The starting design was an 83-residue minibinder with two helices, set against the ClpS core domain-containing adaptor protein from Emiliania huxleyi. All the structures and outcomes described here were computed, and none has been tested at the bench.

Target sequence: KFKLLLFNDTMNKREYVARILQQSVPGLTAADAYLIMQKAHKSGMAVVGVFELAEAYCDLLKAGGLIASVTEDE

Starting binder sequence: SLSEELKEAQEELALSRLNRKALKLAYAIFKRRAASSGTSPARIAKVKSHYLRDSAFFNLAIQVAKFLVKELKERLREREEEQ

Backbone model:
């Protein structure tokens, strides 16, 4: 499995970031998406979760204009 | 209230459909990349297993949400006809 990361984003509104997270990553609640967005804003980076398809979700987040990456969960 | 419950059920249905769509797109992306790279057969099987499990979950969530929306719409119609 891979860890999906979201980074701080000064170009997109916070509501947009949360919406794209929820639309692109299955299983996130609205509260989850909001907290992840807030963590990335406050700390520069947040862990979205650990997924088998994290690389593909990362691609979806990037397609939505967000700054994301993956790392192996080890 | 019934109308608030209906709105919540409709939102859950919409989200479940978006989640299923996102999962299908993610799996398609994975398969395309696996076909053009040296992805191991074990990795391919593991991802397919997770995809099938999550896909079944979202299909069920959609059916449950559709049933709830239908039931709430009917209860609202009955209440309005009792006026």
């Amino acid at each position: 499995k891979f860890k999906l990361l979201l980074f701080n984003d000064t170009m997109n509104k916070r509501e947009y970031v949360a919406r794209i997270l929820q639309q692109s990553v299955p299983g996130l609640t609205a509260a989850d998406a909001y907290l992840i967005m807030q963590k990335a804003h406050k700390s520069g980076m947040a862990v979205v979760g650990v997924f088998e398809l994290a690389e593909a979700y990362c691609d979806l987040l990037k397609a939505g204009g967000l700054i994301a990456s993956v790392t192996e969960d080890e | 209230s019934l109308s608030e419950e209906l709105k919540e059920a409709q939102e859950e249905l919409a989200l479940s459909r978006l989640n299923r769509k996102a999962l299908k797109l993610a799996y398609a992306i994975f398969k395309r990349r696996a076909a053009s790279s040296g992805t191991s057969p074990a990795r391919i099987a593991k991802v397919k297993s997770h995809y099938l499990r999550d896909s079944a979950f979202f299909n069920l969530a959609i059916q449950v949400a559709k049933f709830l929306v239908k039931e709430l719409k009917e209860r609202l119609r009955e209440r309005e006809e009792e006026q």

The binder's first helix supplied most of the interface. Its L15 lay against target Q22, N19 against the loop residue P26, and A22 against S24 and P26. Further along, binder A26 met target L53 and Y57, I29 met A56 and L60, and F30 rested on L53, while R33 formed a salt bridge with D59.

From the second helix, binder R43 leaned on target F2 and held E52 through both a salt bridge and a hydrogen bond to its backbone. Binder K46 also paired with E52, with H50 alongside it, while V47 touched target L53 and F58 touched P26. Each mutant was built on and compared with the best design up to that point, which I'll call the template. Mutations always refer to the binder.

The first mutant, N19Y+R33Y, underperformed the template in silico by a wide margin. N19 had sat against target P26 and R33 had paired with D59, but with both tyrosines present the binder could not be placed reliably. Tyrosine cannot replace arginine's positive charge, and it may be too bulky beside the loop. Either mutation could have been responsible.

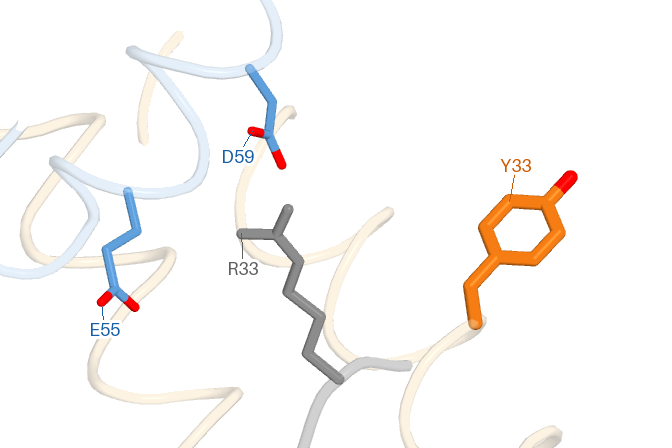
R33Y overlaid on the template's pose near target E55 and D59, with the old side chain in gray, the new one in orange and target residues in blue. These views use one predicted model apiece and draw its polar contacts as dashes; the text follows the consensus of the predictions, so the two can differ.

A35K performed about level with the template in silico. Neither the alanine nor the lysine made lasting contact with the target, so the extra charge presumably had nothing to pair with. The template kept A35.

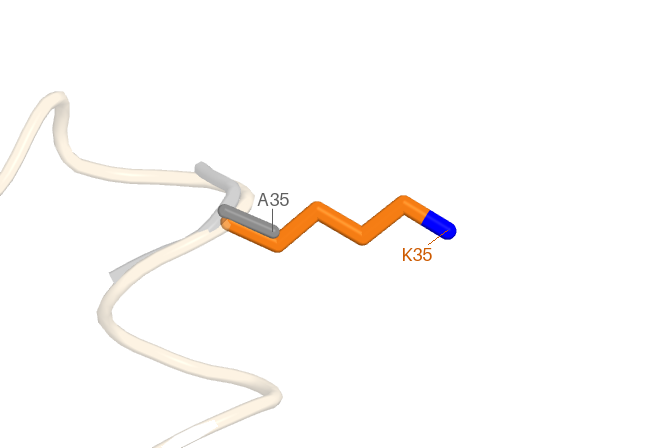
A35K, with no target residue near enough to be drawn.

A14T likewise made no real difference to computed performance. Position 14 stayed off the interface with either side chain. Binder L18 picked up a contact with target Q23, but this brought no overall benefit, and the threonine was not kept.

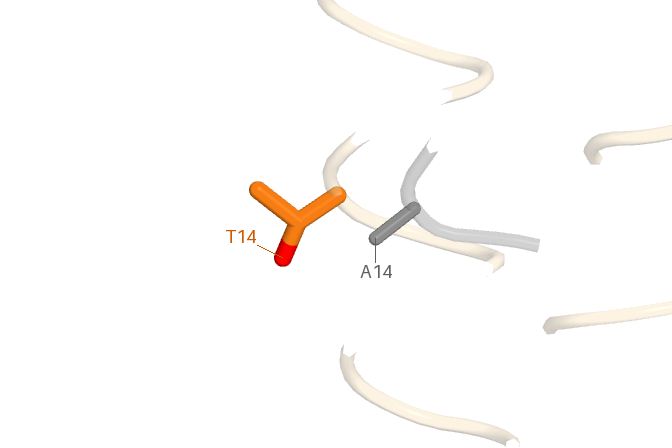
A14T, with no target residue within drawing range.

The triple mutant N19S+H50Y+E74K outperformed the template in silico and replaced it. S19 kept the contact with target P26 and added a hydrogen bond to the backbone of G27. A short hydroxyl side chain is well suited to an exposed loop backbone, particularly at a glycine, which has no side chain in the way. Y50 lay against target E52 as the histidine had, and position 74 stayed clear of the target. Elsewhere, binder L18 gained a contact with Q23 and A26 lost its contact with L53. The new hydrogen bond is a tempting explanation, but none of the three mutations was tested alone.

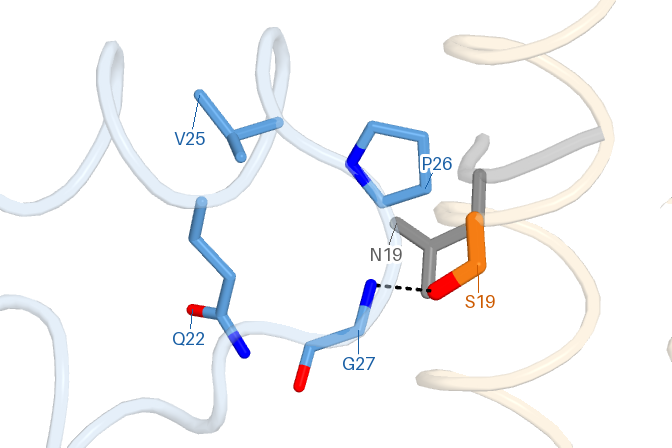
N19S beside target Q22, V25, P26 and G27.

With L15V+A22H+Y50H, the design underperformed heavily in silico and had no dependable binding pose. In the template, L15 touched target T29, A22 fitted against S24 and P26, and Y50 touched E52. A histidine ring could plausibly crowd the space that A22 occupied, and valine shortens the reach of position 15. Y50H only restored the starting residue, which makes it a less obvious suspect, though the effects could not be separated.

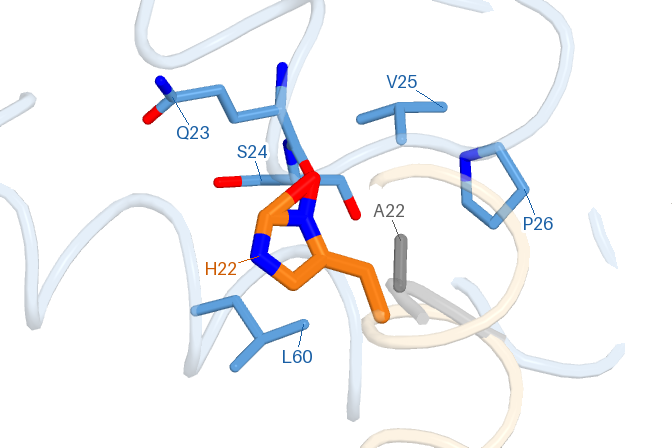
A22H among target Q23, S24, V25, P26 and L60.

L15T on its own also fell far short, underperforming the template in silico. The leucine had reached target T29, whereas the threonine mutant found no convincing placement. Threonine, like valine, is short and branches next to the backbone, which is relatively unfavorable in a helix. Lost reach or a less stable helix could therefore account for the result.

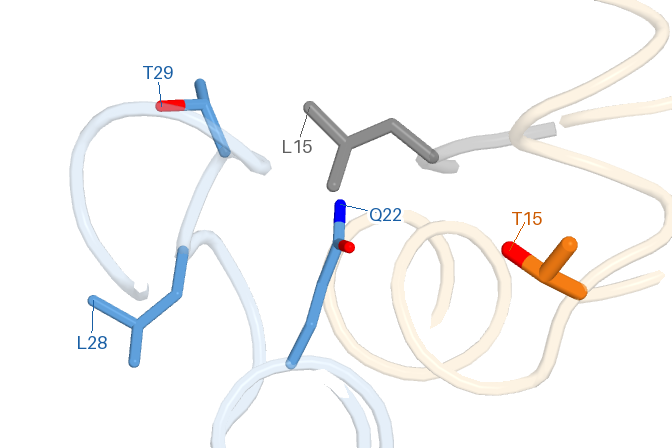
L15T superimposed on the template's pose, with target Q22, L28 and T29.

L18A badly underperformed in silico. L18 had covered target Q22 and Q23, and trimming it to a methyl group left the binding mode uncertain. Glutamines have polar tips, but their methylene groups offer a surface for an aliphatic side chain, and alanine was probably too small to use it.

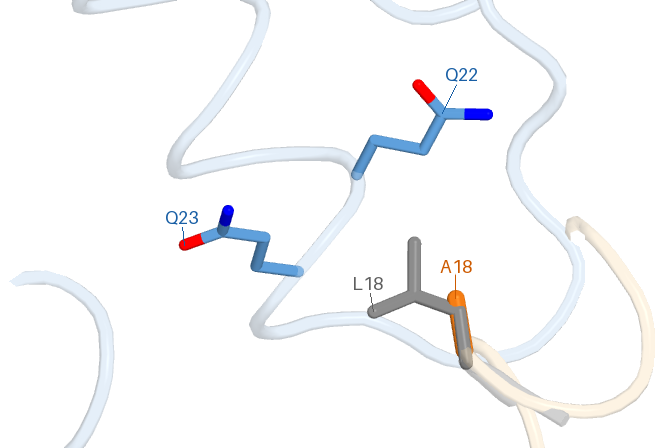
L18A shown on the template's pose next to target Q22 and Q23.

A26N underperformed the template sharply in silico. A26 had sat against target Y57 in the middle of the interface, and no reliable complex emerged with asparagine there. My reading is that a larger, polar group did not fit this close, mostly nonpolar contact, where an amide would be hard to satisfy with hydrogen bonds.

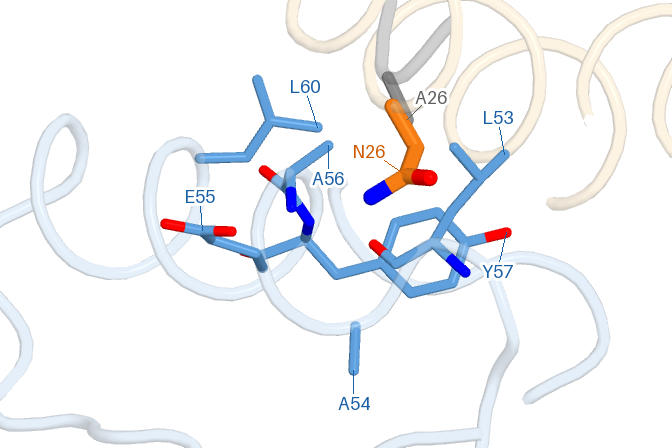
A26N placed on the template's pose, with target L53, A54, E55, A56, Y57 and L60.

R33K outperformed the template in silico by a wide margin and was carried forward. In the template, R33 formed salt bridges with both target E55 and D59, while K33 paired only with D59. Binder A22 gained a contact with V25, and I29 lost one with D59. Lysine preserves the positive charge with a smaller end group, which might have let the helix settle better, but the contacts do not readily explain so large a gain. Having more salt bridges did not make arginine the better choice.

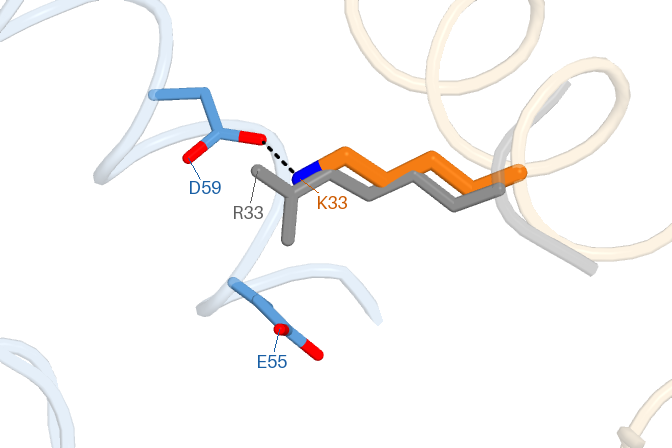
R33K facing target E55 and D59.

I29R underperformed the new template severely in silico. I29 had nestled against target A56 and L60, and the arginine mutant could not be docked with any certainty. Although acidic target residues lay nearby, this position faced a hydrophobic patch, so a long, charged side chain probably gave up good packing for a poorly accommodated charge.

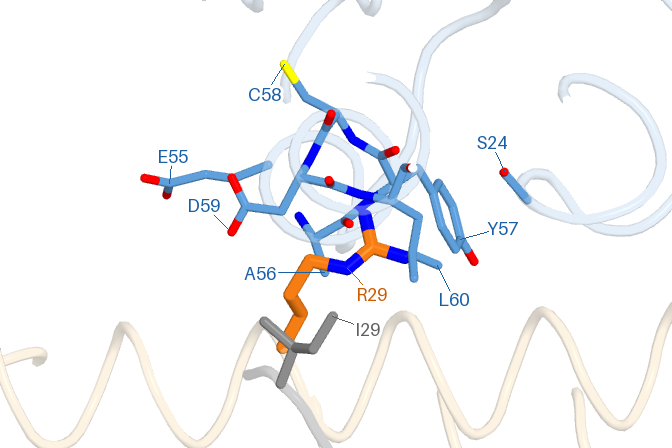
I29R overlaid on the template's pose, with target S24, E55, A56, Y57, C58, D59 and L60.

Y50A outperformed the template in silico and became the next one. Alanine still touched target E52, and the contact between binder A22 and target V25 disappeared. The aromatic ring was evidently dispensable. Alanine may have helped by favoring the helix or by leaving more room around E52, though the contacts alone do not settle it.

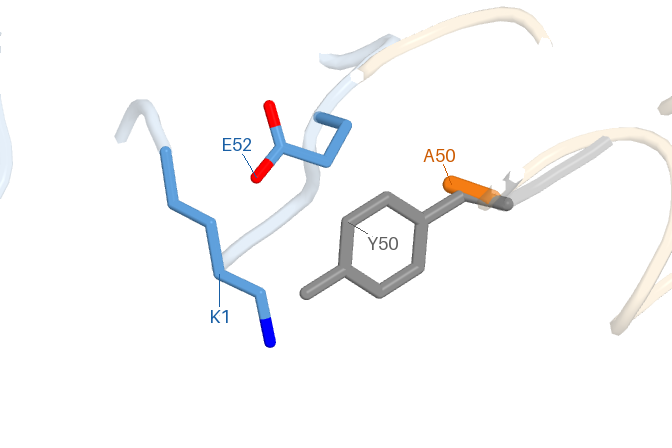
Y50A near target K1 and E52.

The double mutant L23A+Y27F underperformed in silico and was dropped. L23 had only grazed target P26, L53 and Y57, while A23 made a definite contact with P26 alone. Position 27 merely brushed L53 as either tyrosine or phenylalanine. Losing the leucine's bulk or the tyrosine's hydroxyl may have mattered, but these small contact changes point to no clear cause.

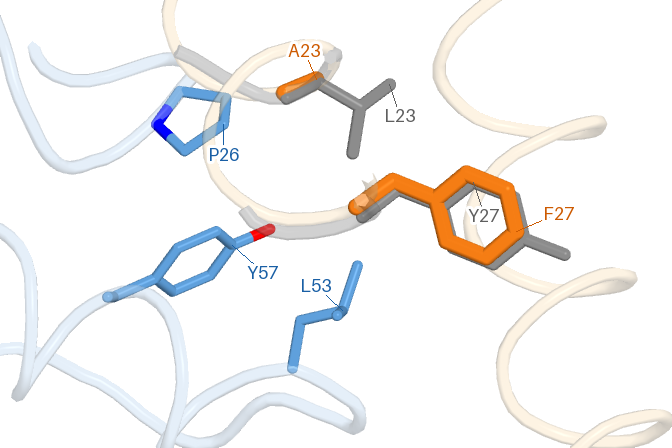
L23A+Y27F with target P26, L53 and Y57.

A50Y+L76M strongly underperformed the template in silico, giving no trustworthy pose. A50 had touched target E52, while L76 had no persistent contact with the target. Tyrosine at position 50 had been compatible with a well-defined complex in earlier templates, so its return seemed insufficient to explain such a drop.

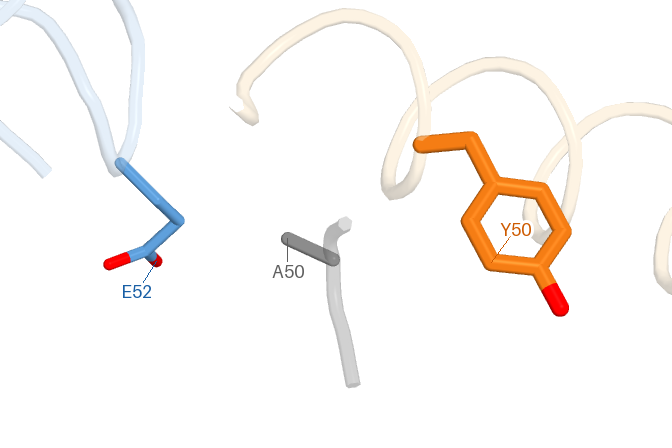
A50Y superimposed on the template's pose beside target E52.

L76M alone underperformed drastically in silico as well, again leaving the binder's placement unresolved. This mutation was thus enough to cause a large loss without A50Y. Because L76 lay off the interface, target contacts offer no explanation. It may have supported the binder's own structure, but that is a guess.

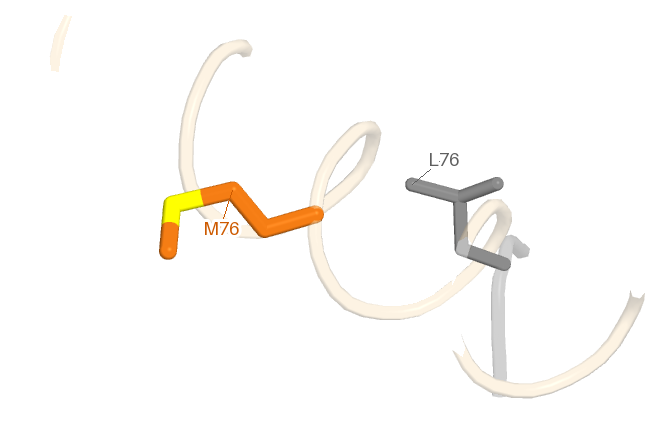
L76M shown on the template's pose, with no target residue close enough to appear.

L18V+F30M outperformed the template in silico, and both mutations were kept. V18 only skimmed target Q22 and Q23, where leucine had made firm contact, so some shortening was tolerated here even though alanine had fared poorly. M30 retained the phenylalanine's contact with target L53 and also reached A56. Elsewhere, binder Y27 settled against L53, K33 against E55 and F58 against G27. A flexible methionine may follow this surface better than a rigid ring, although this mutant could not divide the credit between its two mutations.

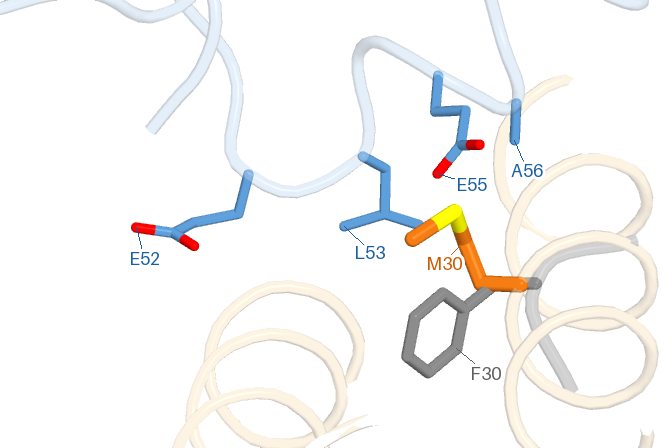
F30M with target E52, L53, E55 and A56.

L15Q roughly matched the template in silico and was not adopted. The leucine's contact with target T29 gave way to glancing contacts with Q22 and L28. Position 15 therefore did not seem to need a hydrophobic residue. Glutamine shares leucine's length and compatibility with helices, which could explain why it was tolerated when threonine was not, although the two were tested on different templates.

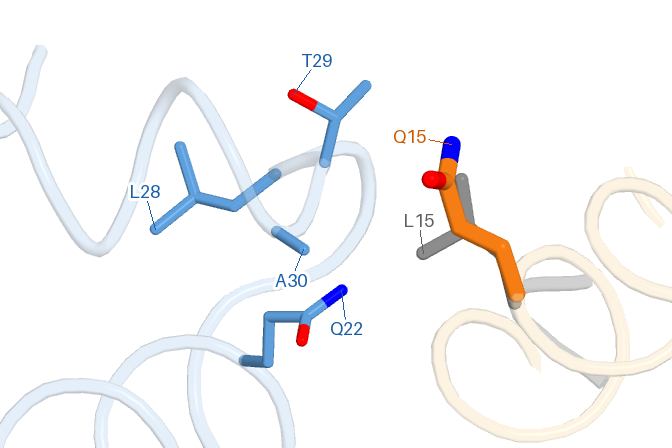
L15Q near target Q22, L28, T29 and A30.

The reversion M30F underperformed the template in silico. Phenylalanine kept the contact with target L53 but no longer reached A56. Binder L15 gained a contact with G27, but L23 came away from P26, Y27 from L53 and K33 from E55. Since V18 was unchanged, this isolated a benefit of methionine, which appeared to let its neighbors pack better too. M30 stayed.

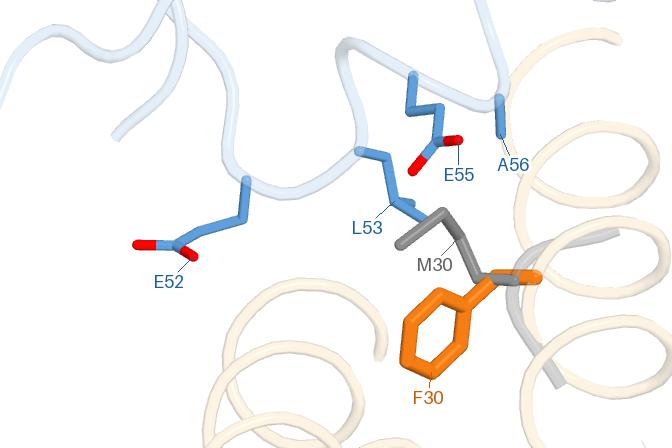
M30F with target E52, L53, E55 and A56.

The best design overall was therefore the template produced by L18V+F30M. Relative to the start it carried L18V+N19S+F30M+R33K+H50A+E74K, and it far outperformed the starting design in silico, with a confidently predicted interface.

Final binder sequence: SLSEELKEAQEELALSRVSRKALKLAYAIMKRKAASSGTSPARIAKVKSAYLRDSAFFNLAIQVAKFLVKELKKRLREREEEQ

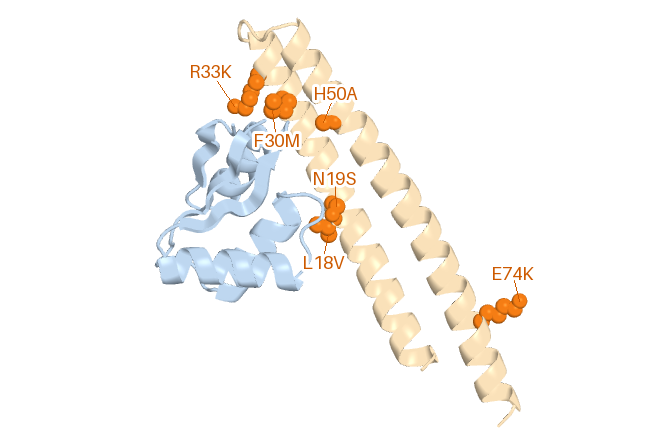
The whole final complex, with the target in pale blue, the binder in pale orange and side chains that differ from the start as orange spheres.

For this target, the predictions favored a helix laid across the nonpolar patch of L53, A56, Y57 and L60. On the binder, that meant a small alanine at 26, hydrophobic isoleucine at 29 and flexible methionine at 30, with L25, Y27 and V47 filling in around them. Against the target's S24 to G27 stretch, the best design used small A22 and hydrogen-bonding S19, backed by L23 and F58. The acidic edge was matched with positive charge: lysine in preference to arginine at binder 33 for target E55 and D59, and R43 for E52, with alanine favored over tyrosine at nearby position 50.

At the end of the interface, the predictions favored a longer, helix-friendly residue such as leucine or glutamine at binder 15, and an aliphatic side chain larger than alanine at 18. They argued against threonine at 15, asparagine at 26 and arginine at 29, and, less certainly because these came in combinations, against rings at 19, 22 and 33. They also favored keeping L76, even though it made no lasting contact with the target.